Side-chain requirements for a nanobody against a Bacillaceae DUF3906 protein

The surface covered by the binder comprised a helix, neighbouring strands and a stretch of loop on a DUF3906 domain-containing protein from Bacillaceae. It presented a mixture of hydrophobic, polar and charged side chains.

Target sequence: MNTYRIQMNCGQIAYLCDFFSQYEDEQIQTVLLSANRVQAVFEAKTPLDIEEAVKHLKQVFQLSKFGPGLYFTIKNM

Starting nanobody sequence: EVQLQASGGGLVQPGGSLRLSCAASGITISGYPMSWYRQAPGKQREVVATIYNGDITLYQDSVEGRFTISRDMAKNTVYLQMNSLKPEDTAVYFCNALRYTRGPIEYWGQGTQVTVSS

Predicted starting complex, target first:
Amino acid sequence: MNTYRIQMNCGQIAYLCDFFSQYEDEQIQTVLLSANRVQAVFEAKTPLDIEEAVKHLKQVFQLSKFGPGLYFTIKNM
Amino acid sequence: EVQLQASGGGLVQPGGSLRLSCAASGITISGYPMSWYRQAPGKQREVVATIYNGDITLYQDSVEGRFTISRDMAKNTVYLQMNSLKPEDTAVYFCNALRYTRGPIEYWGQGTQVTVSS
């Protein structure tokens, strides 16, 4: 089990905060640590390595009803 | 059964203040992003303010600096302090809980009317 700090950026950061602030699935759990209008930092707990974890977070958000049409970034801190 | 009971609306003059309350039962508010939405006649419902775990907050631009979202975990209640009220703040205000775990889990409260008029 790994713990990462994940930074997300979006001009409409609220969509990412709403989705990831207390998110959980079979692969990953995220909680919100801080946010401003364009950036948020999350703690991620997962058995995945960092590259797979970032890929997974991008995929689950892009498949949500909010993901299509948003430009956002997700990276390890 | 989950219930979100919004109260505290009323009639107030421009420049006045109101405090809305959303008492939750059936969920613990610390487990959910909690939001206030509003809907004016003939308009779509819009998010006004959201409070996340750790008391992190985000506001709609038009209310930032005038409205404050907060919560009391012992009372399982979310508040919206509304200062410097304007006629354009007139709407029905709704409390919302929304969390994503293998899909969205969302609950809505009944609305409370806020009317800002001379």

All structures and binding effects described here, however plausible, were computed rather than measured. Numbering runs sequentially along each chain and follows no antibody scheme. Target residues are labelled as such, and all others belong to the binder.

In the starting model, CDR1 hydrogen-bonded through its backbone to target Q22, CDR2 lay across the helix and target L32 and L33, and CDR3 extended from target D18 to D25. Framework residue D61 formed a salt bridge with target R37. Each candidate carried swaps chosen by a script and was compared with the parent sequence, the best design at that point, which it replaced only if it ranked higher.

(1) G31→L + P33→L + R99→W gave a much poorer predicted binder. The leucine at 33 rested against target D18, but L31 and W99 found no lasting partner. Although L58 gained contact with target N36, the backbone hydrogen bonds from S30 to target Q22 and from R102 to target E24 disappeared, as did the contact of Y100 with target Y23. The bulky hydrophobic residues may have displaced both loops.

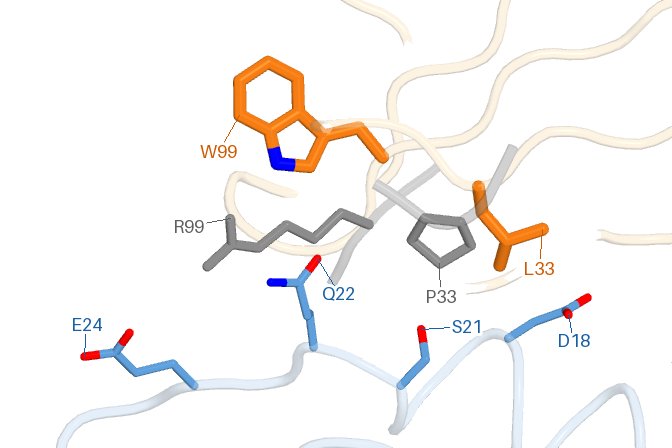
P33→L + R99→W near target D18, S21, Q22 and E24, with old side chains in gray, new ones in orange and target residues in blue. The close-ups each come from a single predicted structure, whose polar contacts are dashed; the text counts only contacts that most of the models share.

(2) Y52→D + Y100→F + R102→Y underperformed badly in silico. In the parent sequence, Y52 hydrogen-bonded to target D18, Y100 lay against target D18, F19, Y23 and F66, and the R102 backbone paired with that of target E24. The candidate could not be placed reliably. Repulsion between the new aspartate and target D18 was one possible cause.

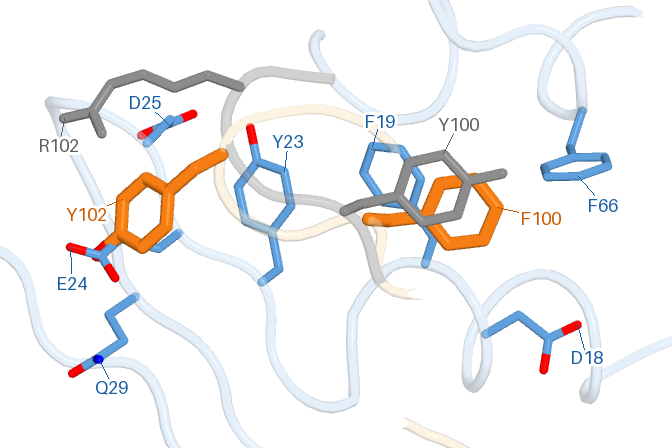
Y100→F + R102→Y, overlaid on the parent pose, with target F19, Y23, E24, D25 and F66.

(3) With T50→N + I56→N + Y100→I, the modelled interface deteriorated severely, and no dependable binding geometry emerged. T50 had only grazed target D18, whereas I56 had covered target L32 and L33, and Y100 had met a cluster of target aromatic rings. A polar amide at 56 and a shorter, branched residue at 100 plausibly weakened both hydrophobic contacts.

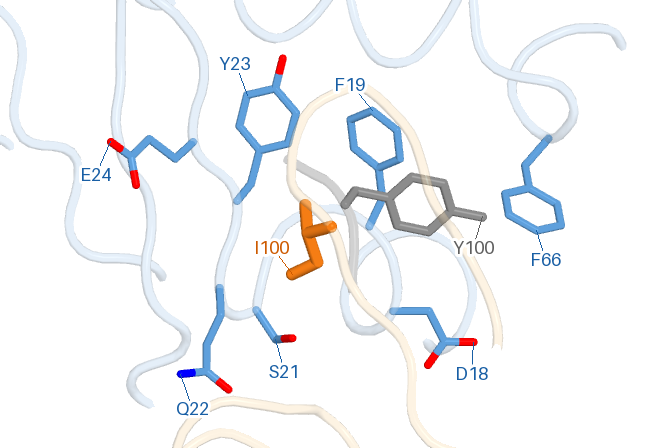
Y100→I, superimposed on the parent pose, beside target D18, F19, Y23 and F66.

(4) The candidate bearing Y52→M + N53→F + R99→K was far inferior by the score, and its position on the target was uncertain. Methionine lacked the hydroxyl that Y52 could offer target D18, while phenylalanine put a large nonpolar ring where N53 had met target Q22. R99 had made only glancing contacts, which cast suspicion on the CDR2 swaps without isolating either.

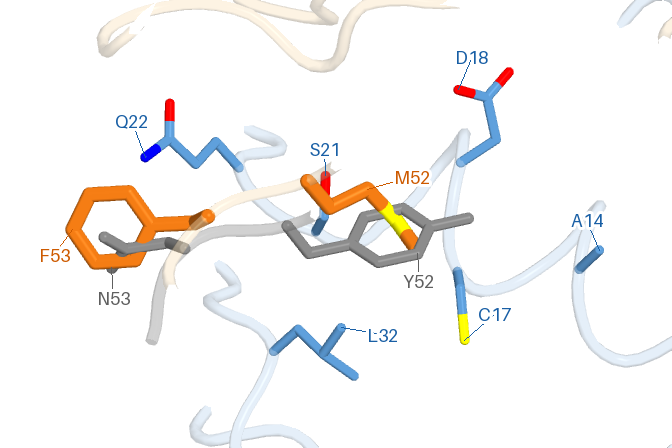
Y52→M + N53→F with target C17, D18, S21, Q22 and L32.

(5) P33→Y + N53→T + Y100→L was expected to hurt binding greatly. P33 had sat close to target D18, S21 and Q22, where a tyrosine may have been too large. The other swaps altered residues resting on target Q22 and the aromatic cluster. Without a trustworthy model of the complex, these effects could not be separated.

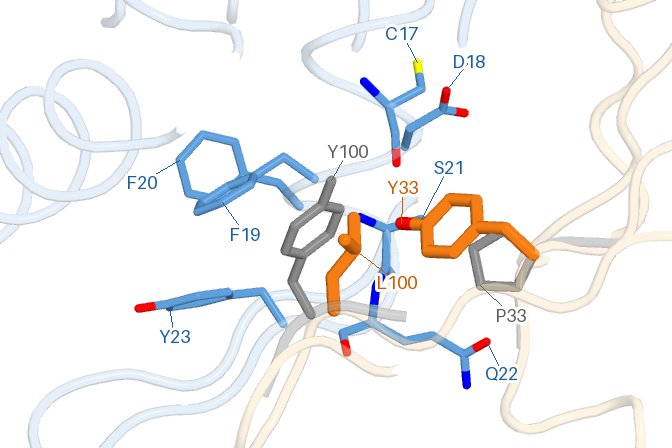
P33→Y + Y100→L, laid over the parent pose, near target D18, F19, S21, Q22 and Y23.

(6) G31→F + L98→K + T101→R gave a better predicted binder and became the parent sequence. L98 had made no persistent contact, but K98 formed a salt bridge with target D18. Similarly, R101 lay along target E24 and paired with its carboxylate, where threonine had scarcely reached. F31 remained marginal to target Q22, so charge complementarity in CDR3 was the likeliest source of the gain.

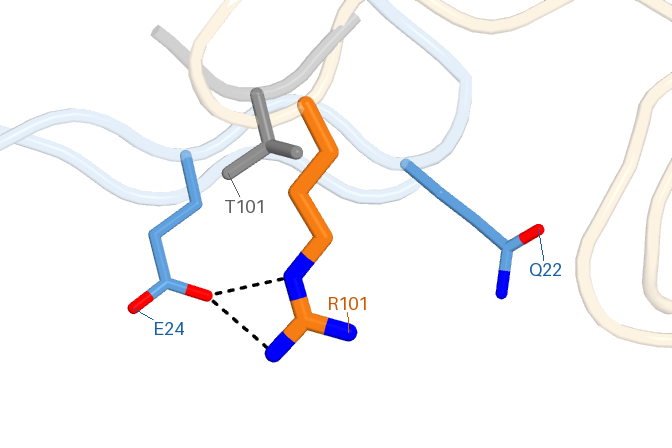
T101→R beside target Q22 and E24.

(7) The single swap P33→K caused the modelled interface to deteriorate sharply. Proline had brushed target D18 and S21. Lysine pressed against target D18 and formed a salt bridge with it, while Y100 lost contact with target F66. Because K98 already served that carboxylate, a second long cation probably brought more crowding than attraction.

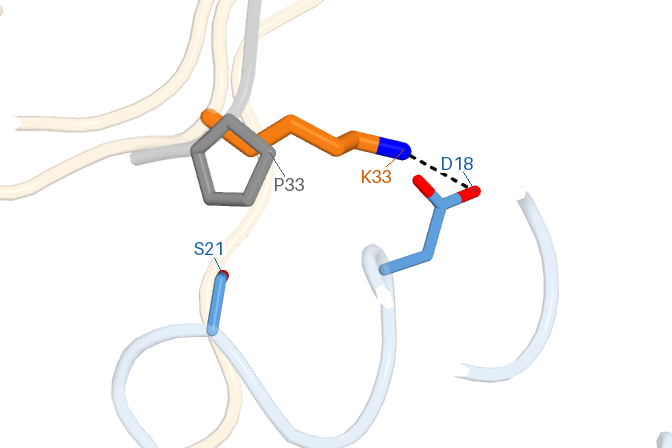
P33→K beside target D18 and S21.

(8) S30→K left predicted binding essentially unchanged, and the parent sequence was retained. Serine and lysine both only skimmed target Q22. The added charge found no acidic partner, consistent with a peripheral position at which the side chain mattered little.

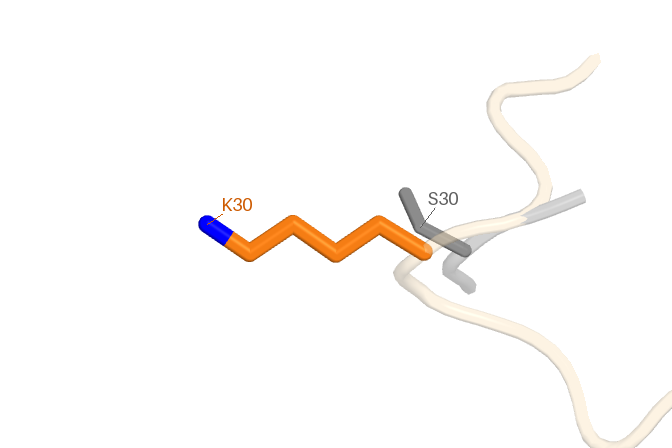
S30→K, with no target residue near enough to be drawn.

(9) S30→K + G54→F + Y100→N outperformed the parent sequence in silico and was carried forward. N100 gave up the tyrosine's contacts with target D18 and F66, but lay against target F19 and Y23 and made a main-chain hydrogen bond with the backbone of target E24. The K30 backbone bonded to target Q22, and F54 lightly met target V31, L32 and L33. Since S30→K alone had been neutral, the gain presumably required at least one of the other swaps.

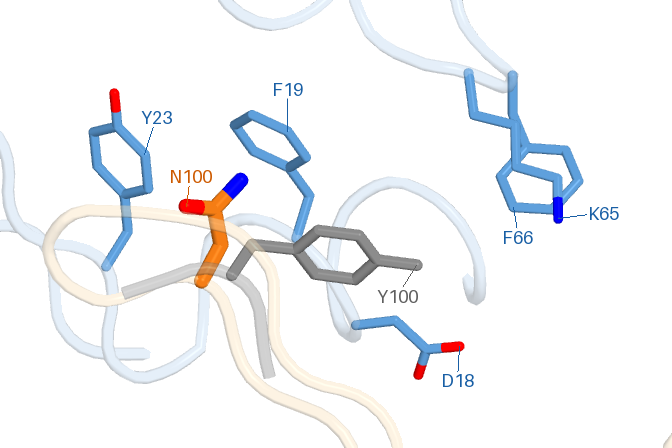
Y100→N with target D18, F19, Y23, K65 and F66.

(10) F31→Y + Y52→I + R102→K produced a far poorer predicted binder, with no reliable placement. F31 had been peripheral, but Y52 had spanned target C17, D18, S21 and L32, and R102 had held target E24 through both backbone and side chain. Lysine preserved the charge, whereas isoleucine removed both ring and hydroxyl, making position 52 the most plausible source of the loss.

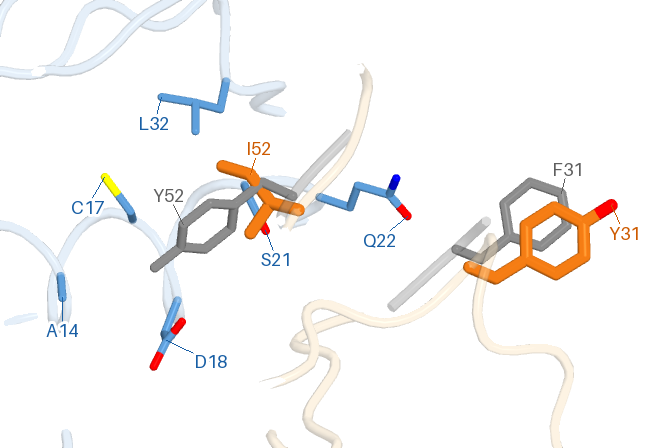
F31→Y + Y52→I near target C17, D18, S21, Q22 and L32.

(11) F31→Q + L58→G + K98→Y proved markedly inferior by the score. Glycine abandoned the contacts of L58 with target I13, A14, C17 and N36. Y98 touched target D18 and F66 but could not replace the salt bridge, and R102 no longer lay against target E24. Position 31 stayed marginal, so the decline probably reflected lost packing and lost charge pairing.

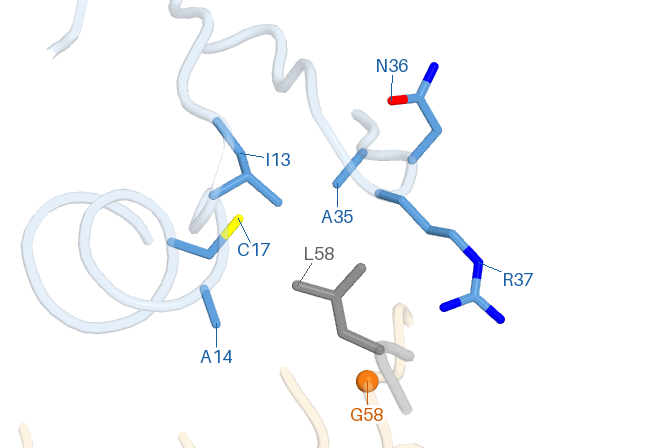
L58→G opposite target I13, A14, C17 and N36.

(12) With P33→T the modelled interface improved, and the swap entered the parent sequence. Threonine hydrogen-bonded to target S21, which proline had merely approached, and N100 gained a hydrogen bond to the backbone of target F19. Taken with the leucine, tyrosine and lysine candidates, this isolated swap suggested a confined site suited to a small polar side chain.

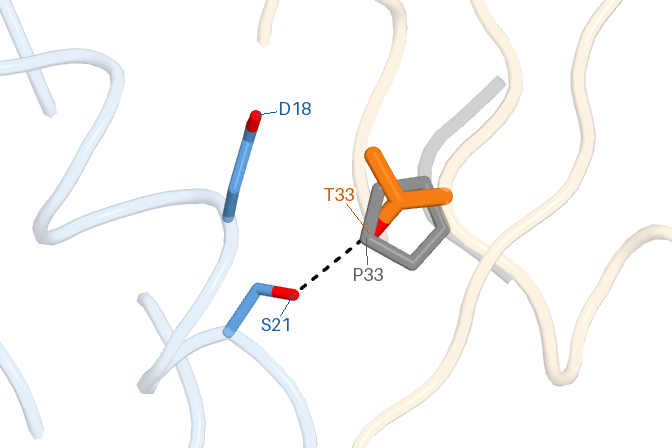
P33→T beside target D18 and S21.

(13) Y32→F + Y52→H + N100→Y underperformed in silico. Histidine kept the packing partners of Y52 but lost its hydrogen bond to target D18. The restored Y100 regained target D18 and F66 at the expense of bonds to the backbone of target F19 and E24. Position 32 remained peripheral, while packing lapsed between L58 and target N36 and between R101 and target E24. Broader aromatic contact apparently did not compensate for these losses.

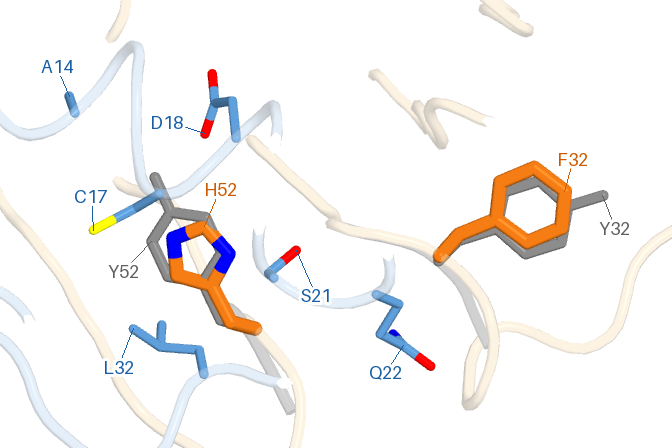
Y32→F + Y52→H with target C17, D18, S21, Q22 and L32.

(14) N53→D was expected to hurt binding. Aspartate stayed against target Q22 and hydrogen-bonded to it, but the asparagine's bond to the backbone of target L32 was lost. The two residues are nearly identical in shape, so the likely causes were removal of the amide donor and addition of negative charge facing a partly acidic surface.

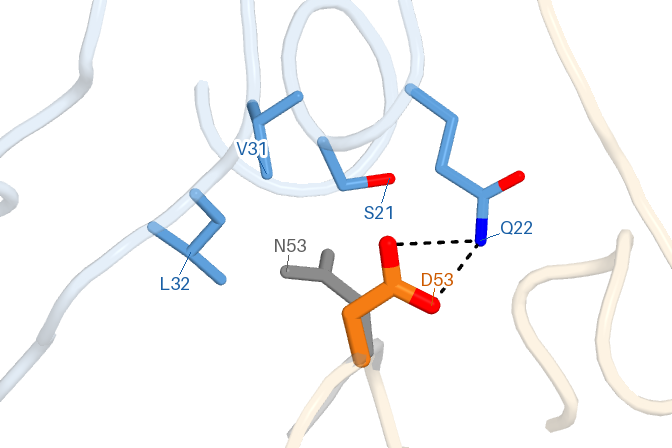
N53→D near target S21, Q22, V31 and L32.

(15) T50→G + Y52→D + I56→L yielded a much poorer predicted binder, whose orientation could not be established. T50 had contributed little contact, and leucine preserved hydrophobic character opposite target L32 and L33. As in candidate 2, aspartate replaced a well-packed ring next to target D18, a probable liability although it was again accompanied by other swaps.

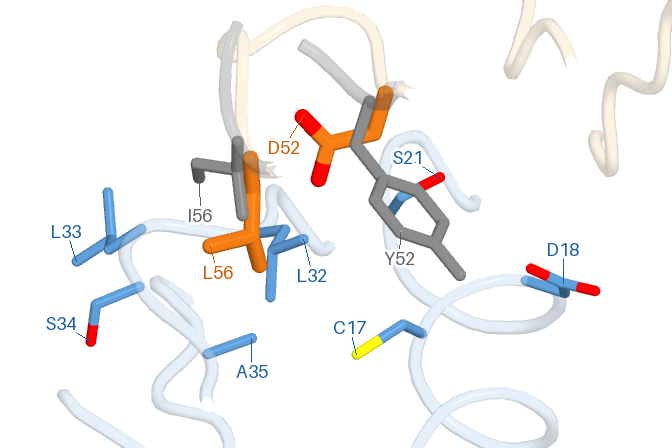
Y52→D + I56→L, overlaid on the parent pose, with target C17, D18, S21, L32 and L33.

(16) Under Y32→H + L58→F + N100→I, the modelled interface deteriorated greatly. F58 added target I13 and A35 to the leucine's contacts, F54 settled onto target L33, and I56 reached target S34. However, I100 lost the hydrogen bond to the backbone of target F19, H32 drifted from target Q22, and N53 ceased to rest on it. The extra packing may have shifted the binder away from its polar partners, though the contacts did not fully explain so large a decline.

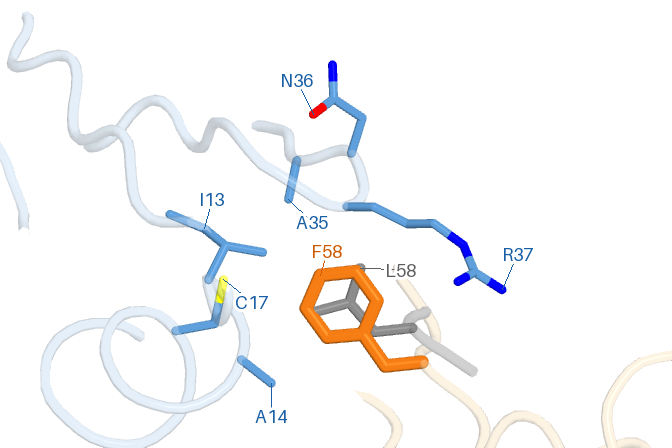
L58→F opposite target I13, A14, C17, A35 and N36.

(17) The I56→V candidate was inferior by the score. Valine, shorter by one carbon, retained target L32 but exchanged contact with target L33 for target S34. Isoleucine's extra reach probably let it cover both leucines, a better hydrophobic match than a leucine and a serine.

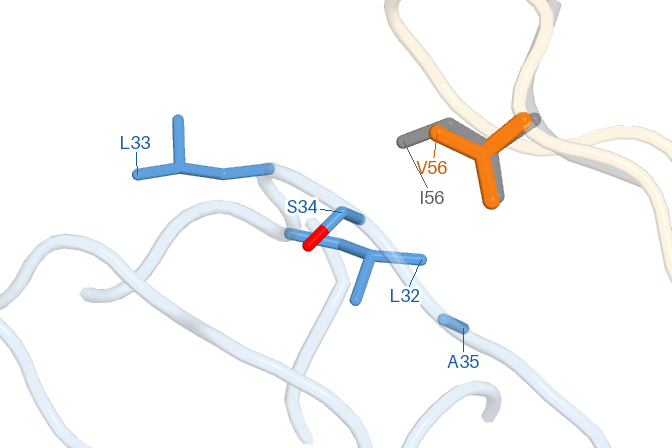
I56→V beside target L32, L33, S34 and A35.

(18) R101→G underperformed heavily in silico. Arginine's packing and salt bridge with target E24 gave way to faint contact with target Q22 and E24. The backbone hydrogen bonds from R102 to target E24 and from K30 to target Q22 also vanished. Loss of the charge, perhaps compounded by glycine's flexibility, appeared to loosen both CDR3 and CDR1.

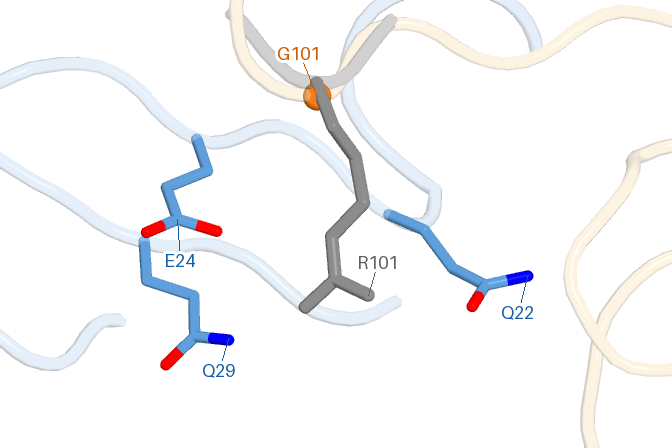
R101→G near target Q22, E24 and Q29.

The best design overall was candidate 12, which carried S30→K + G31→F + P33→T + G54→F + L98→K + Y100→N + T101→R. It was a far better predicted binder than the starting nanobody, and its interface was modelled with confidence.

Final nanobody sequence: EVQLQASGGGLVQPGGSLRLSCAASGITIKFYTMSWYRQAPGKQREVVATIYNFDITLYQDSVEGRFTISRDMAKNTVYLQMNSLKPEDTAVYFCNAKRNRRGPIEYWGQGTQVTVSS

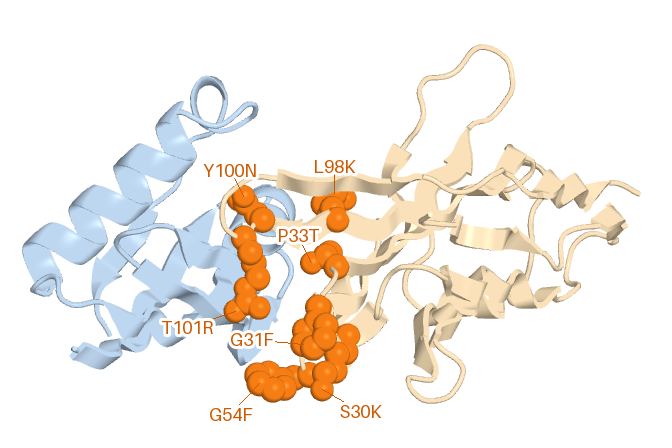
The final complex, with the target in pale blue, the binder in pale orange and side chains that differ from the start as orange spheres.

The predictions favored a binder that met the target's acidic residues with positive charge in CDR3: lysine at 98 for target D18, and arginines at 101 and 102 for target E24, with the most direct evidence at 101. They also favored compact hydrogen-bonding residues, namely threonine at 33 for target S21 and asparagines at 53 and 100 for the backbone of target L32 and F19, respectively. In CDR2, the preferred packing came from tyrosine at 52, bonded to target D18, isoleucine at 56 across the two target leucines, and leucine at 58 against the helix. The preferences at 52, 58, 98, 100 and 102 rested on combined swaps and were less certain, and the salt bridge between D61 and target R37 went untested. The predictions disfavored large side chains at 33, acidic ones at 52 or 53, shortening at 56, 58 or 101, and added hydrophobic contact that came at the cost of hydrogen bonds to the target backbone.